Target, a polymerase nucleotidyl transferase domain-containing protein from Lachnospiraceae (possibly one domain of it): MCTKSELKIVLQEVENASKQLYGDKLNKIILYGSYARGDNTEESDIDIMIILDGDIDDVKKMRSLTAEMASNISIEQEVFLSIVLRDKKHFEDSLDFLPFYQNIEREGITVYG
Starting binder, a 65-residue minibinder: SELLQLFEKFKKKFRKKISRSGASSSSSKPHRKKRFLRLVSKMFKLFPDDDDVEEVEEKAEELIQ

Folding the sequences together gives this model.
């Protein structure tokens, strides 16, 4: 089980690595899911949404580097990071219509941004 | 493909971590295999439309045999 202290370390690592990887394109990092609600188990993923200022093409070209970042942190910290990478326009457009994004807006904890 | 290249990098890094930790006992082997496959599945979430998913799954299963 990832403790509160271990979670804090993981979130700091995600923030630090994301700032280096995305630079000025990094808009927001949001913790959501069971760790944000506090009902996580030993089998729970750490669910992270990363929002970039670019467009869908900027997101697509960052997928491999994002996956590599997430894998490195997951291996080293012995956790399971689950990353969703989105452009800001998609996130904002989806908030009105899609329950998934509405839940993140309501329950998510802002890690960066 | 991009997913295949990423998988090869991940495989090397995961193997290095196991070697440094000294986790070579037979009792921990099924746990490492489950963890490896679960981490591979997280890569697929970032590449929802990549055609190589089946090939990566086959390669991952071969490594845990």
């Amino acid at each position: 089980m990832c403790t509160k202290s271990e979670l804090k370390i993981v979130l700091q690592e995600v923030e630090n690595a994301s700032k280096q990887l995305y630079g000025d394109k990094l808009n927001k990092i949001i913790l959501y899911g069971s760790y944000a609600r506090g009902d996580n188990t030993e089998e729970s993923d750490i669910d992270i949404m990363i929002i970039l200022d670019g467009d869908i093409d900027d997101v697509k070209k960052m997928r491999s580097l994002t996956a590599e970042m997430a894998s490195n942190i997951s291996i080293e910290q012995e956790v399971f990071l689950s990353i969703v990478l989105r452009d800001k326009k998609h996130f904002e457009d989806s908030l009105d219509f899609l329950p998934f994004y509405q839940n993140i807006e309501r329950e998510g904890i802002t890690v960066y941004g | 493909s991009e997913l295949l290249q990423l998988f090869e990098k991940f495989k090397k890094k995961f193997r290095k971590k196991i070697s440094r930790s000294g986790a070579s006992s037979s009792s921990s082997k099924p746990h490492r295999k489950k963890r490896f496959l679960r981490l591979v599945s997280k890569m697929f979430k970032l590449f929802p439309d990549d055609d190589d998913v089946e090939e990566v799954e086959e390669k991952a299963e071969e490594l845990i045999q």

The site on the target combined a helical face, running from Arg63 to Glu76, with loop residues Glu43 to Asp45 and Glu78 to Phe80 and the strand residues Leu81 to Ile83. It offered greasy patches at Ala67, Ile75, Phe80 and Ile83, ringed by the acids Glu43, Asp45, Glu68, Glu76 and Glu78.

Two binder helices covered it. From helix 1, Leu6, Phe10 and Phe14 lay against the target's helical face, while Lys9, Lys17 and Arg20 paired with its acids. From helix 2, Arg35, Arg38, Leu39 and Lys42 met the loops, and Leu46 sat over Thr66, Ala67 and Ile83.

Every structure here, and every verdict on binding drawn from it, was computed; nothing was measured. Each design changed the reference, meaning the best binder so far, which at first was the starting binder.

### Design 1: Glu2Asp + Leu6Pro

Glu2Asp + Leu6Pro left the binder a weaker one, by prediction, and the reference stood. In the reference, Glu2 touched the target's Ser64, and Leu6 covered Ala67 and Glu68. The variant's predicted placement was too uncertain to read new contacts. Proline disrupts helices, so Leu6Pro may have disturbed helix 1, but the pair was not separated.

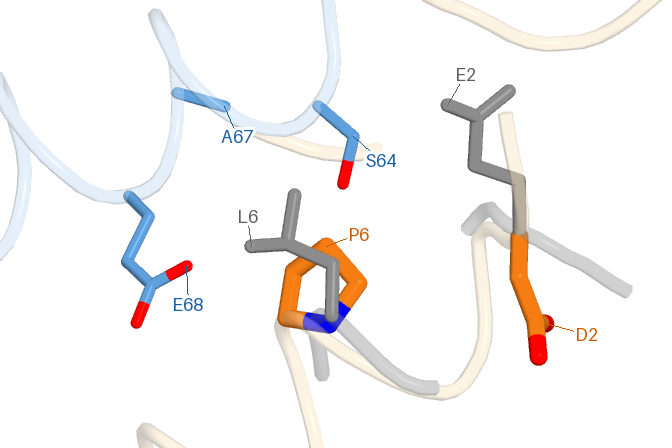
Glu2Asp + Leu6Pro laid onto the earlier pose near target residues Ser64, Ala67 and Glu68, with the old side chains gray, the new ones orange and the target's residues blue. Each close-up shows one of several predicted models, with close polar atoms joined by dashes; the description keeps to bonds found in a majority of the models.

### Design 2: Lys34Met

Predicted affinity for the Lys34Met variant stayed about the same, so the reference was kept. Lys34, on helix 2, had only grazed the target's Glu43, and Met34 made no lasting contact. Little was probably lost because the lysine had contributed little there.

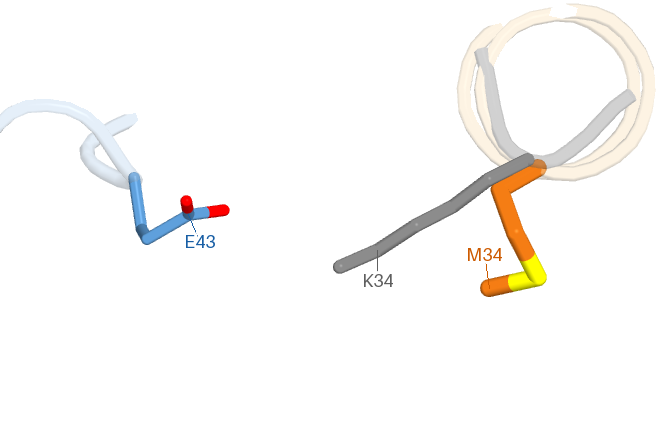
Lys34Met, shown beside target residue Glu43.

### Design 3: Leu6Phe + Asp49Leu

Binding to the target was examined for the Leu6Phe + Asp49Leu variant, and the predicted result was a loss relative to the reference, which did not change. Leu6 had rested on Ala67 and Glu68, while Asp49, in the loop after helix 2, had formed a salt bridge with the target's Arg63. No dependable contacts could be read for either replacement. Uncharged leucine cannot form that salt bridge, which may have contributed, though Leu6Phe could equally have been responsible.

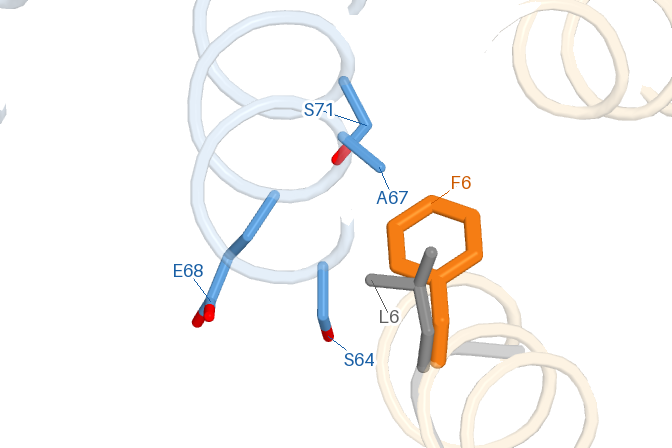
Leu6Phe, with target residues Ser64, Ala67, Glu68 and Ser71.

### Design 4: Arg35Gln

Binding with Arg35Gln worsened in the prediction, and the reference remained in place. Arg35, on helix 2, had hydrogen-bonded to the backbone of the target's Ser74 and lain against Phe80. Where Gln35 would settle was unclear. Glutamine is shorter and uncharged, so it was perhaps a poorer fit for this span.

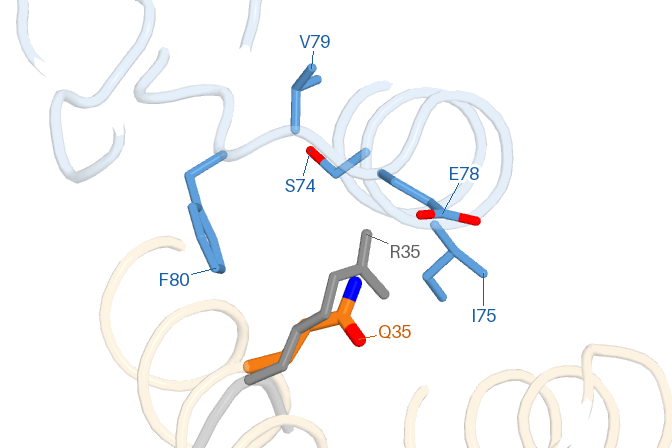
Arg35Gln, with target residues Ser74, Ile75, Glu78, Val79 and Phe80.

### Design 5: Leu46Phe

The model suggested that Leu46Phe greatly enhanced recognition of the target, and this variant became the reference. Phe46, near the end of helix 2, kept the contacts with Thr66, Ala67 and Ile83, although the hydrogen bond from residue 46's own backbone to Arg63 disappeared. Elsewhere, Lys17 gained contacts with Glu76 and Glu78, while Phe10 lost Ser71. Phenylalanine's larger nonpolar surface probably suited this greasy pocket.

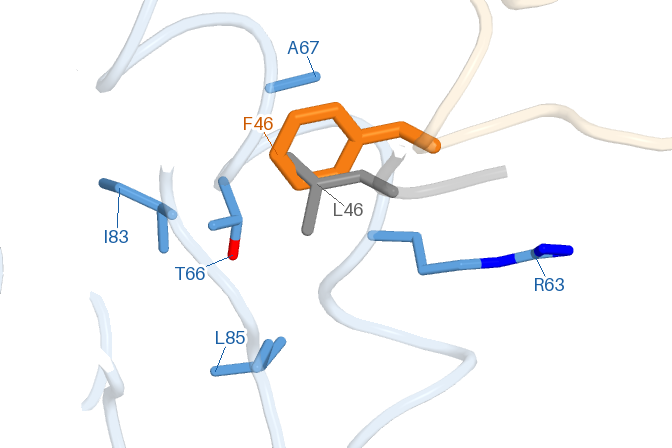
Leu46Phe, with target residues Arg63, Thr66, Ala67, Ile83 and Leu85.

### Design 6: Phe10Gln + Lys13Arg

Under the Phe10Gln + Lys13Arg variant, interaction with the target was predicted to be essentially unaffected, and the reference was retained. On helix 1, Phe10 had packed against Ile75; Gln10 still touched it and added hydrogen bonds to Ser71 and Asn72. Lys13 had met only Asn72, whereas Arg13 also reached Ile75 and paired with Glu76. Arg35, however, lost its hydrogen bonds to the backbone of Ser74 and Val79. These gains and losses may have offset one another.

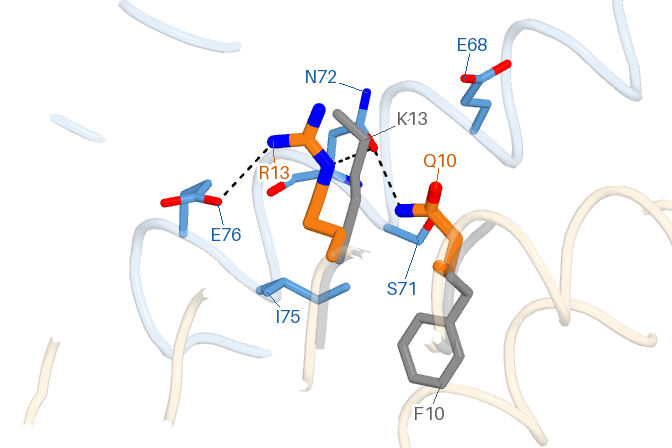
Phe10Gln + Lys13Arg, with target residues Glu68, Ser71, Asn72, Ile75 and Glu76.

### Design 7: Arg35Ser

Arg35Ser left the binder a much weaker one, according to the prediction, so the reference was unchanged. Arg35 had hydrogen-bonded to the backbone of Ser74 and Val79 and packed against Glu78 and Phe80. Ser35 kept only Phe80, and the salt bridge between the binder's Arg20 and the target's Glu76 was also missing. Serine was probably too short to span the same ground.

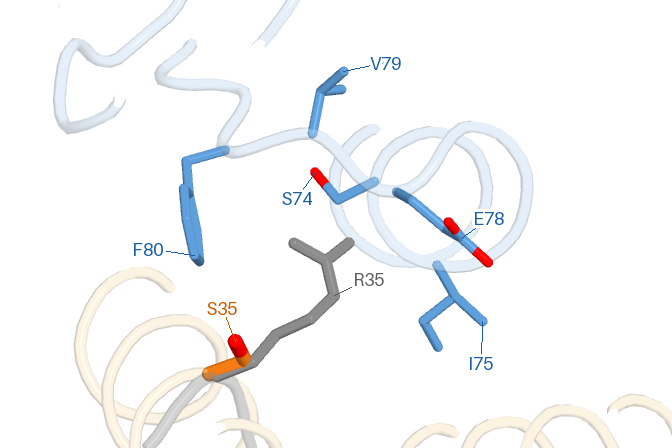
Arg35Ser, with target residues Ser74, Ile75, Glu78, Val79 and Phe80.

### Design 8: Phe10Glu + Lys17Asn

Predicted affinity for the Phe10Glu + Lys17Asn variant went down sharply, and the reference held its place. Phe10 had covered Ile75. Lys17 had contacted Ile75, Glu76 and Glu78, with a salt bridge to Glu78. The new side chains could not be placed reliably. The two changes together removed a positive charge and added a negative one near acidic residues, a likely source of repulsion, but neither was tested alone.

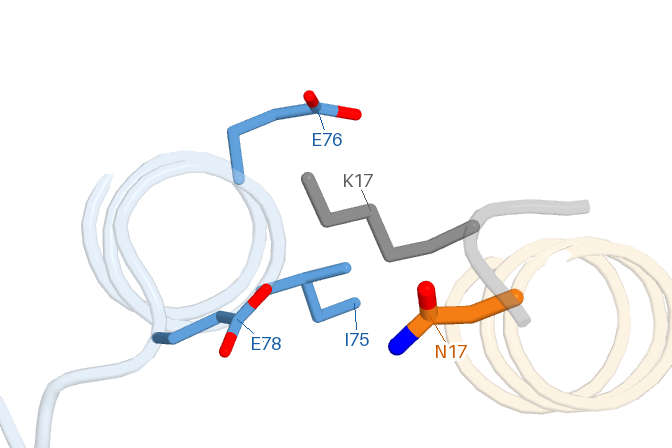
Lys17Asn laid onto the earlier pose, with target residues Ile75, Glu76 and Glu78.

### Design 9: Lys13Arg + Lys16Ala

Binding to the target was examined for the Lys13Arg + Lys16Ala variant, and the predicted result was a gain over the reference. Both changes were carried forward. Lys13 had touched Asn72 alone; Arg13 hydrogen-bonded to Asn72, reached Ile75 and formed a salt bridge with Glu76. Residue 16 had no steady contact before or after. The added pairing of opposite charges may explain the gain, although Lys16Ala's share is unknown.

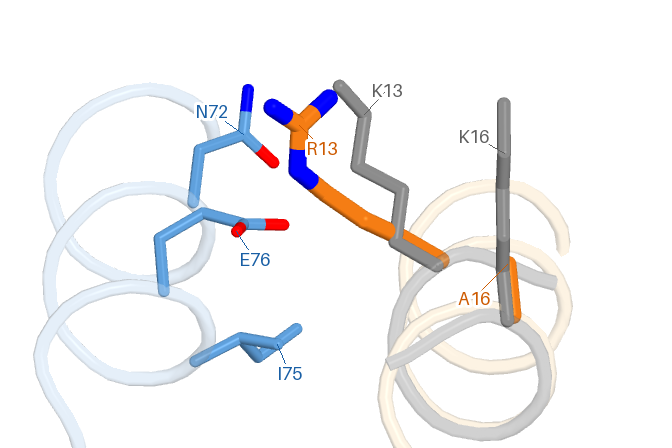
Lys13Arg + Lys16Ala, with target residues Asn72, Ile75 and Glu76.

### Design 10: Leu6Arg + Phe46Asp

Binding with Leu6Arg + Phe46Asp worsened greatly in the prediction, leaving the reference as it was. Leu6 had covered Ala67 and Glu68, and Phe46 had filled the space by Thr66, Ala67 and Ile83. The variant had no trustworthy placement. Putting charged side chains against nonpolar surface was probably costly, but the two effects cannot be divided.

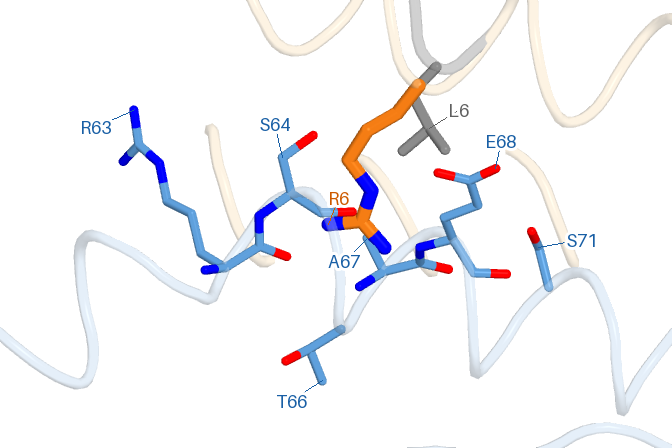
Leu6Arg laid onto the earlier pose, with target residues Arg63, Ser64, Thr66, Ala67, Glu68 and Ser71.

### Design 11: Glu2Asp + Leu39Tyr

The model suggested that Glu2Asp + Leu39Tyr strongly hindered recognition of the target, and the reference stayed. Asp2 kept Ser64 but lost Glu2's salt bridge with Arg63. Tyr39, on helix 2, kept Phe80 and gained contact with Ser74, including a hydrogen bond to its backbone. Arg13 lost its salt bridge with Glu76, and Arg35 exchanged its backbone partners for Glu78. These mixed contacts do not fully account for so large a drop.

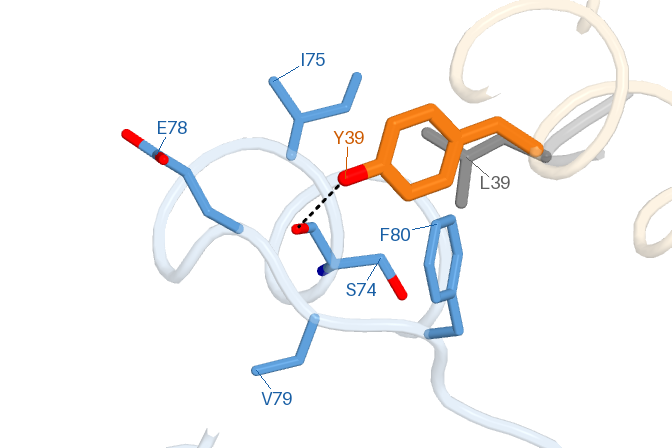
Leu39Tyr, with target residues Ser74, Ile75, Glu78, Val79 and Phe80.

### Design 12: Phe14Val + Lys17Ser

Under the Phe14Val + Lys17Ser variant, interaction with the target was predicted to be strongly disfavoured, and the reference was not replaced. Val14 still touched Ile75, as Phe14 had. Ser17 merely brushed Ile75, losing Lys17's contacts with Glu76 and Glu78. Arg20's salt bridge with Glu76 vanished too. Short, neutral serine could not replace the lysine's charge pairing, a plausible part of the loss.

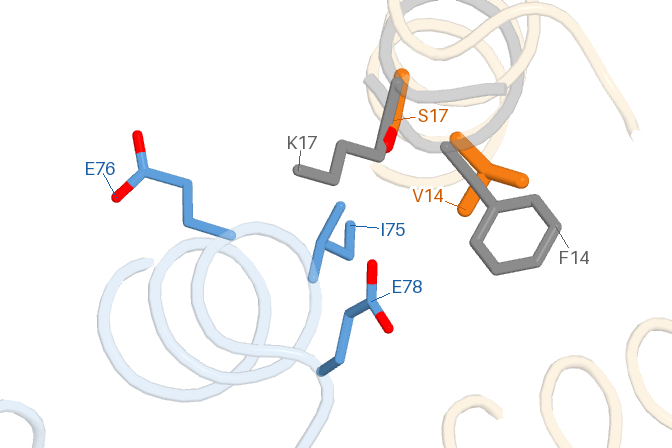
Phe14Val + Lys17Ser, with target residues Ile75, Glu76 and Glu78.

### Design 13: Lys42Leu

Lys42Leu left the binder a far weaker one in the prediction, and the reference persisted. Lys42, on helix 2, had paired with the target's Asp45 and packed against Phe80. Leu42 only skimmed Leu81 and Ser82. Losing the positive charge opposite Asp45 probably mattered.

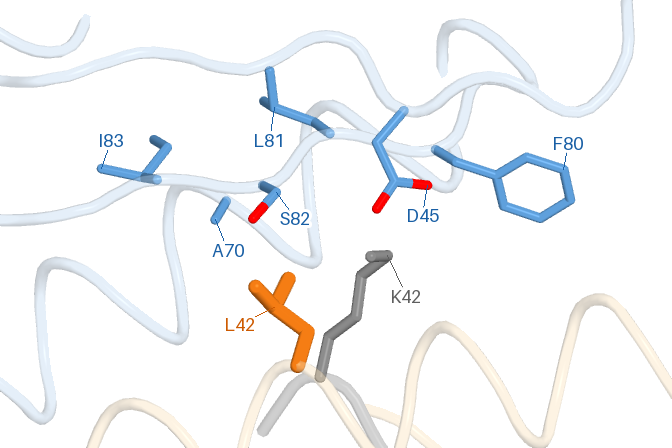
Lys42Leu, with target residues Asp45, Ala70, Phe80, Leu81, Ser82 and Ile83.

### Design 14: Arg35Lys + Leu39Ala

Predicted affinity for the Arg35Lys + Leu39Ala variant went down by a wide margin, so the reference did not move. Arg35 had held the backbone of Ser74 and Val79, and Leu39 had packed on Phe80. Neither new side chain could be located with confidence. Alanine offers less nonpolar surface to Phe80, a possible factor, but the changes were not tested apart.

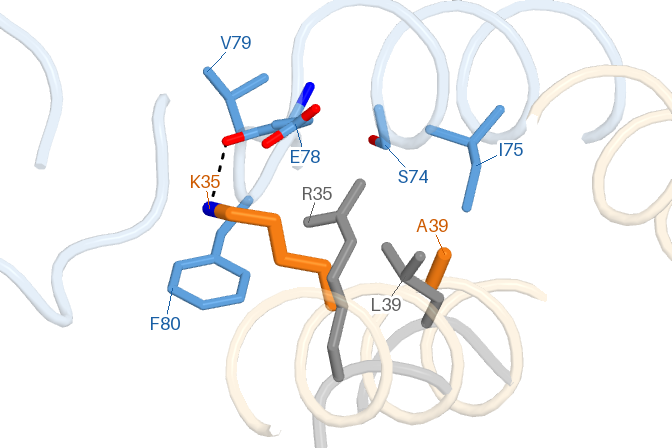
Arg35Lys + Leu39Ala, with target residues Ser74, Ile75, Glu78, Val79 and Phe80.

### Design 15: Asp51Lys + Glu57Arg

Binding to the target was examined for the Asp51Lys + Glu57Arg variant, and the predicted result was a gain over the reference. Both changes were adopted. Residue 51, in a loop, and residue 57, on helix 3, had no steady target contact before or after, so the contacts do not explain the gain. A longer-range attraction between added positive charge and the acidic target is possible, but unproven.

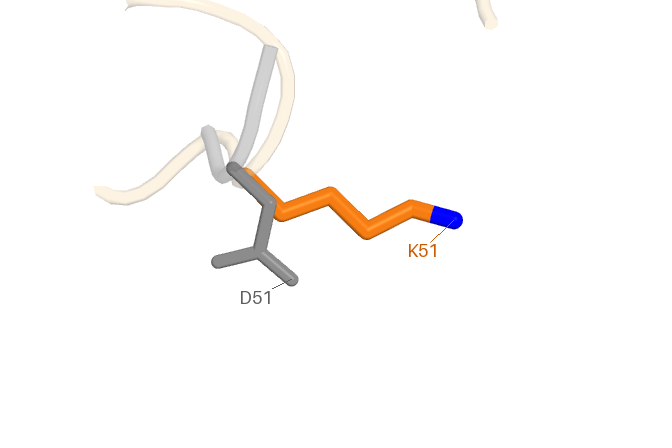
Asp51Lys, with no target residue close enough to be drawn.

### Design 16: Phe10Gln + Lys17His

Binding with Phe10Gln + Lys17His worsened in the prediction, and the reference was kept. Gln10 gave up Ile75 for hydrogen bonds to Ser71 and Asn72. His17 still touched Ile75 and Glu76 and hydrogen-bonded to Glu78, but Lys17's salt bridge with Glu78 was gone. Histidine is shorter and less reliably charged than lysine, which may have weakened this acidic contact.

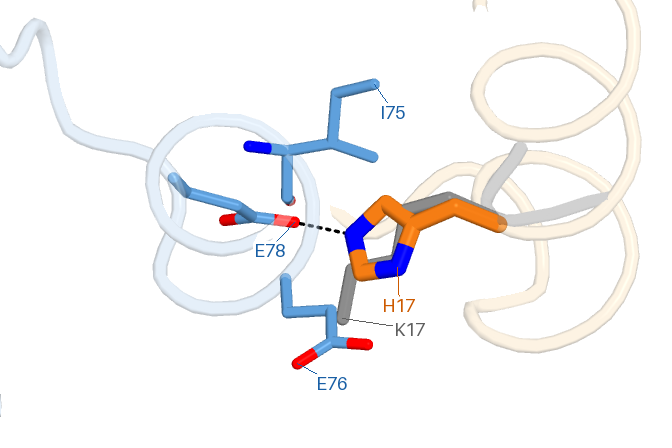
Lys17His, with target residues Ile75, Glu76 and Glu78.

### What this target wants from a binder

The best design overall came from Design 15. It carried Leu46Phe, Lys13Arg, Lys16Ala, Asp51Lys and Glu57Arg, and was predicted to bind far better than the starting binder: SELLQLFEKFKKRFRAKISRSGASSSSSKPHRKKRFLRLVSKMFKFFPDDKDVEEVREKAEELIQ

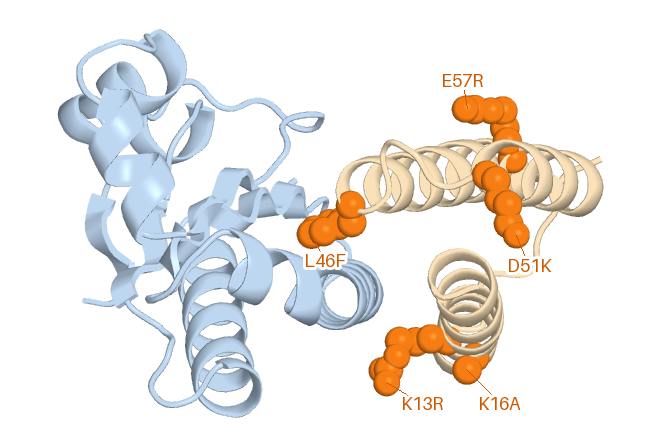
The whole final complex, with the target pale blue, the binder pale orange and the side chains that differ from the start shown as orange spheres.

The predictions favor a large nonpolar side chain at position 46, against Thr66, Ala67 and Ile83. Leu46Phe, tested alone, is the clearest gain. Leu6, Phe10, Phe14 and Leu39 supply further nonpolar contact. Every change at 6, 14 or 39 accompanied a loss, but always with a partner change, so their separate worth is uncertain. Position 10 may be more tolerant, since glutamine there accompanied parity once and a loss once.

Around this core, the target's acids call for positive charge. Lys42, opposite Asp45, is well supported by a single change. Lys17, near Glu76 and Glu78, looks valuable, though its replacements were always paired with others. Arginine at 13 is promising beside Asn72 and Glu76. Arg35 deserves keeping: both shorter, neutral replacements tested alone lost predicted affinity, and lysine fared badly alongside Leu39Ala.

The predictions advise against short or neutral side chains at 35 and 42, and suggest caution about acids at 10 and 46 and proline at 6. Position 34 appears free to vary. Positive charge at 51 and 57 may help, for reasons the contacts leave open.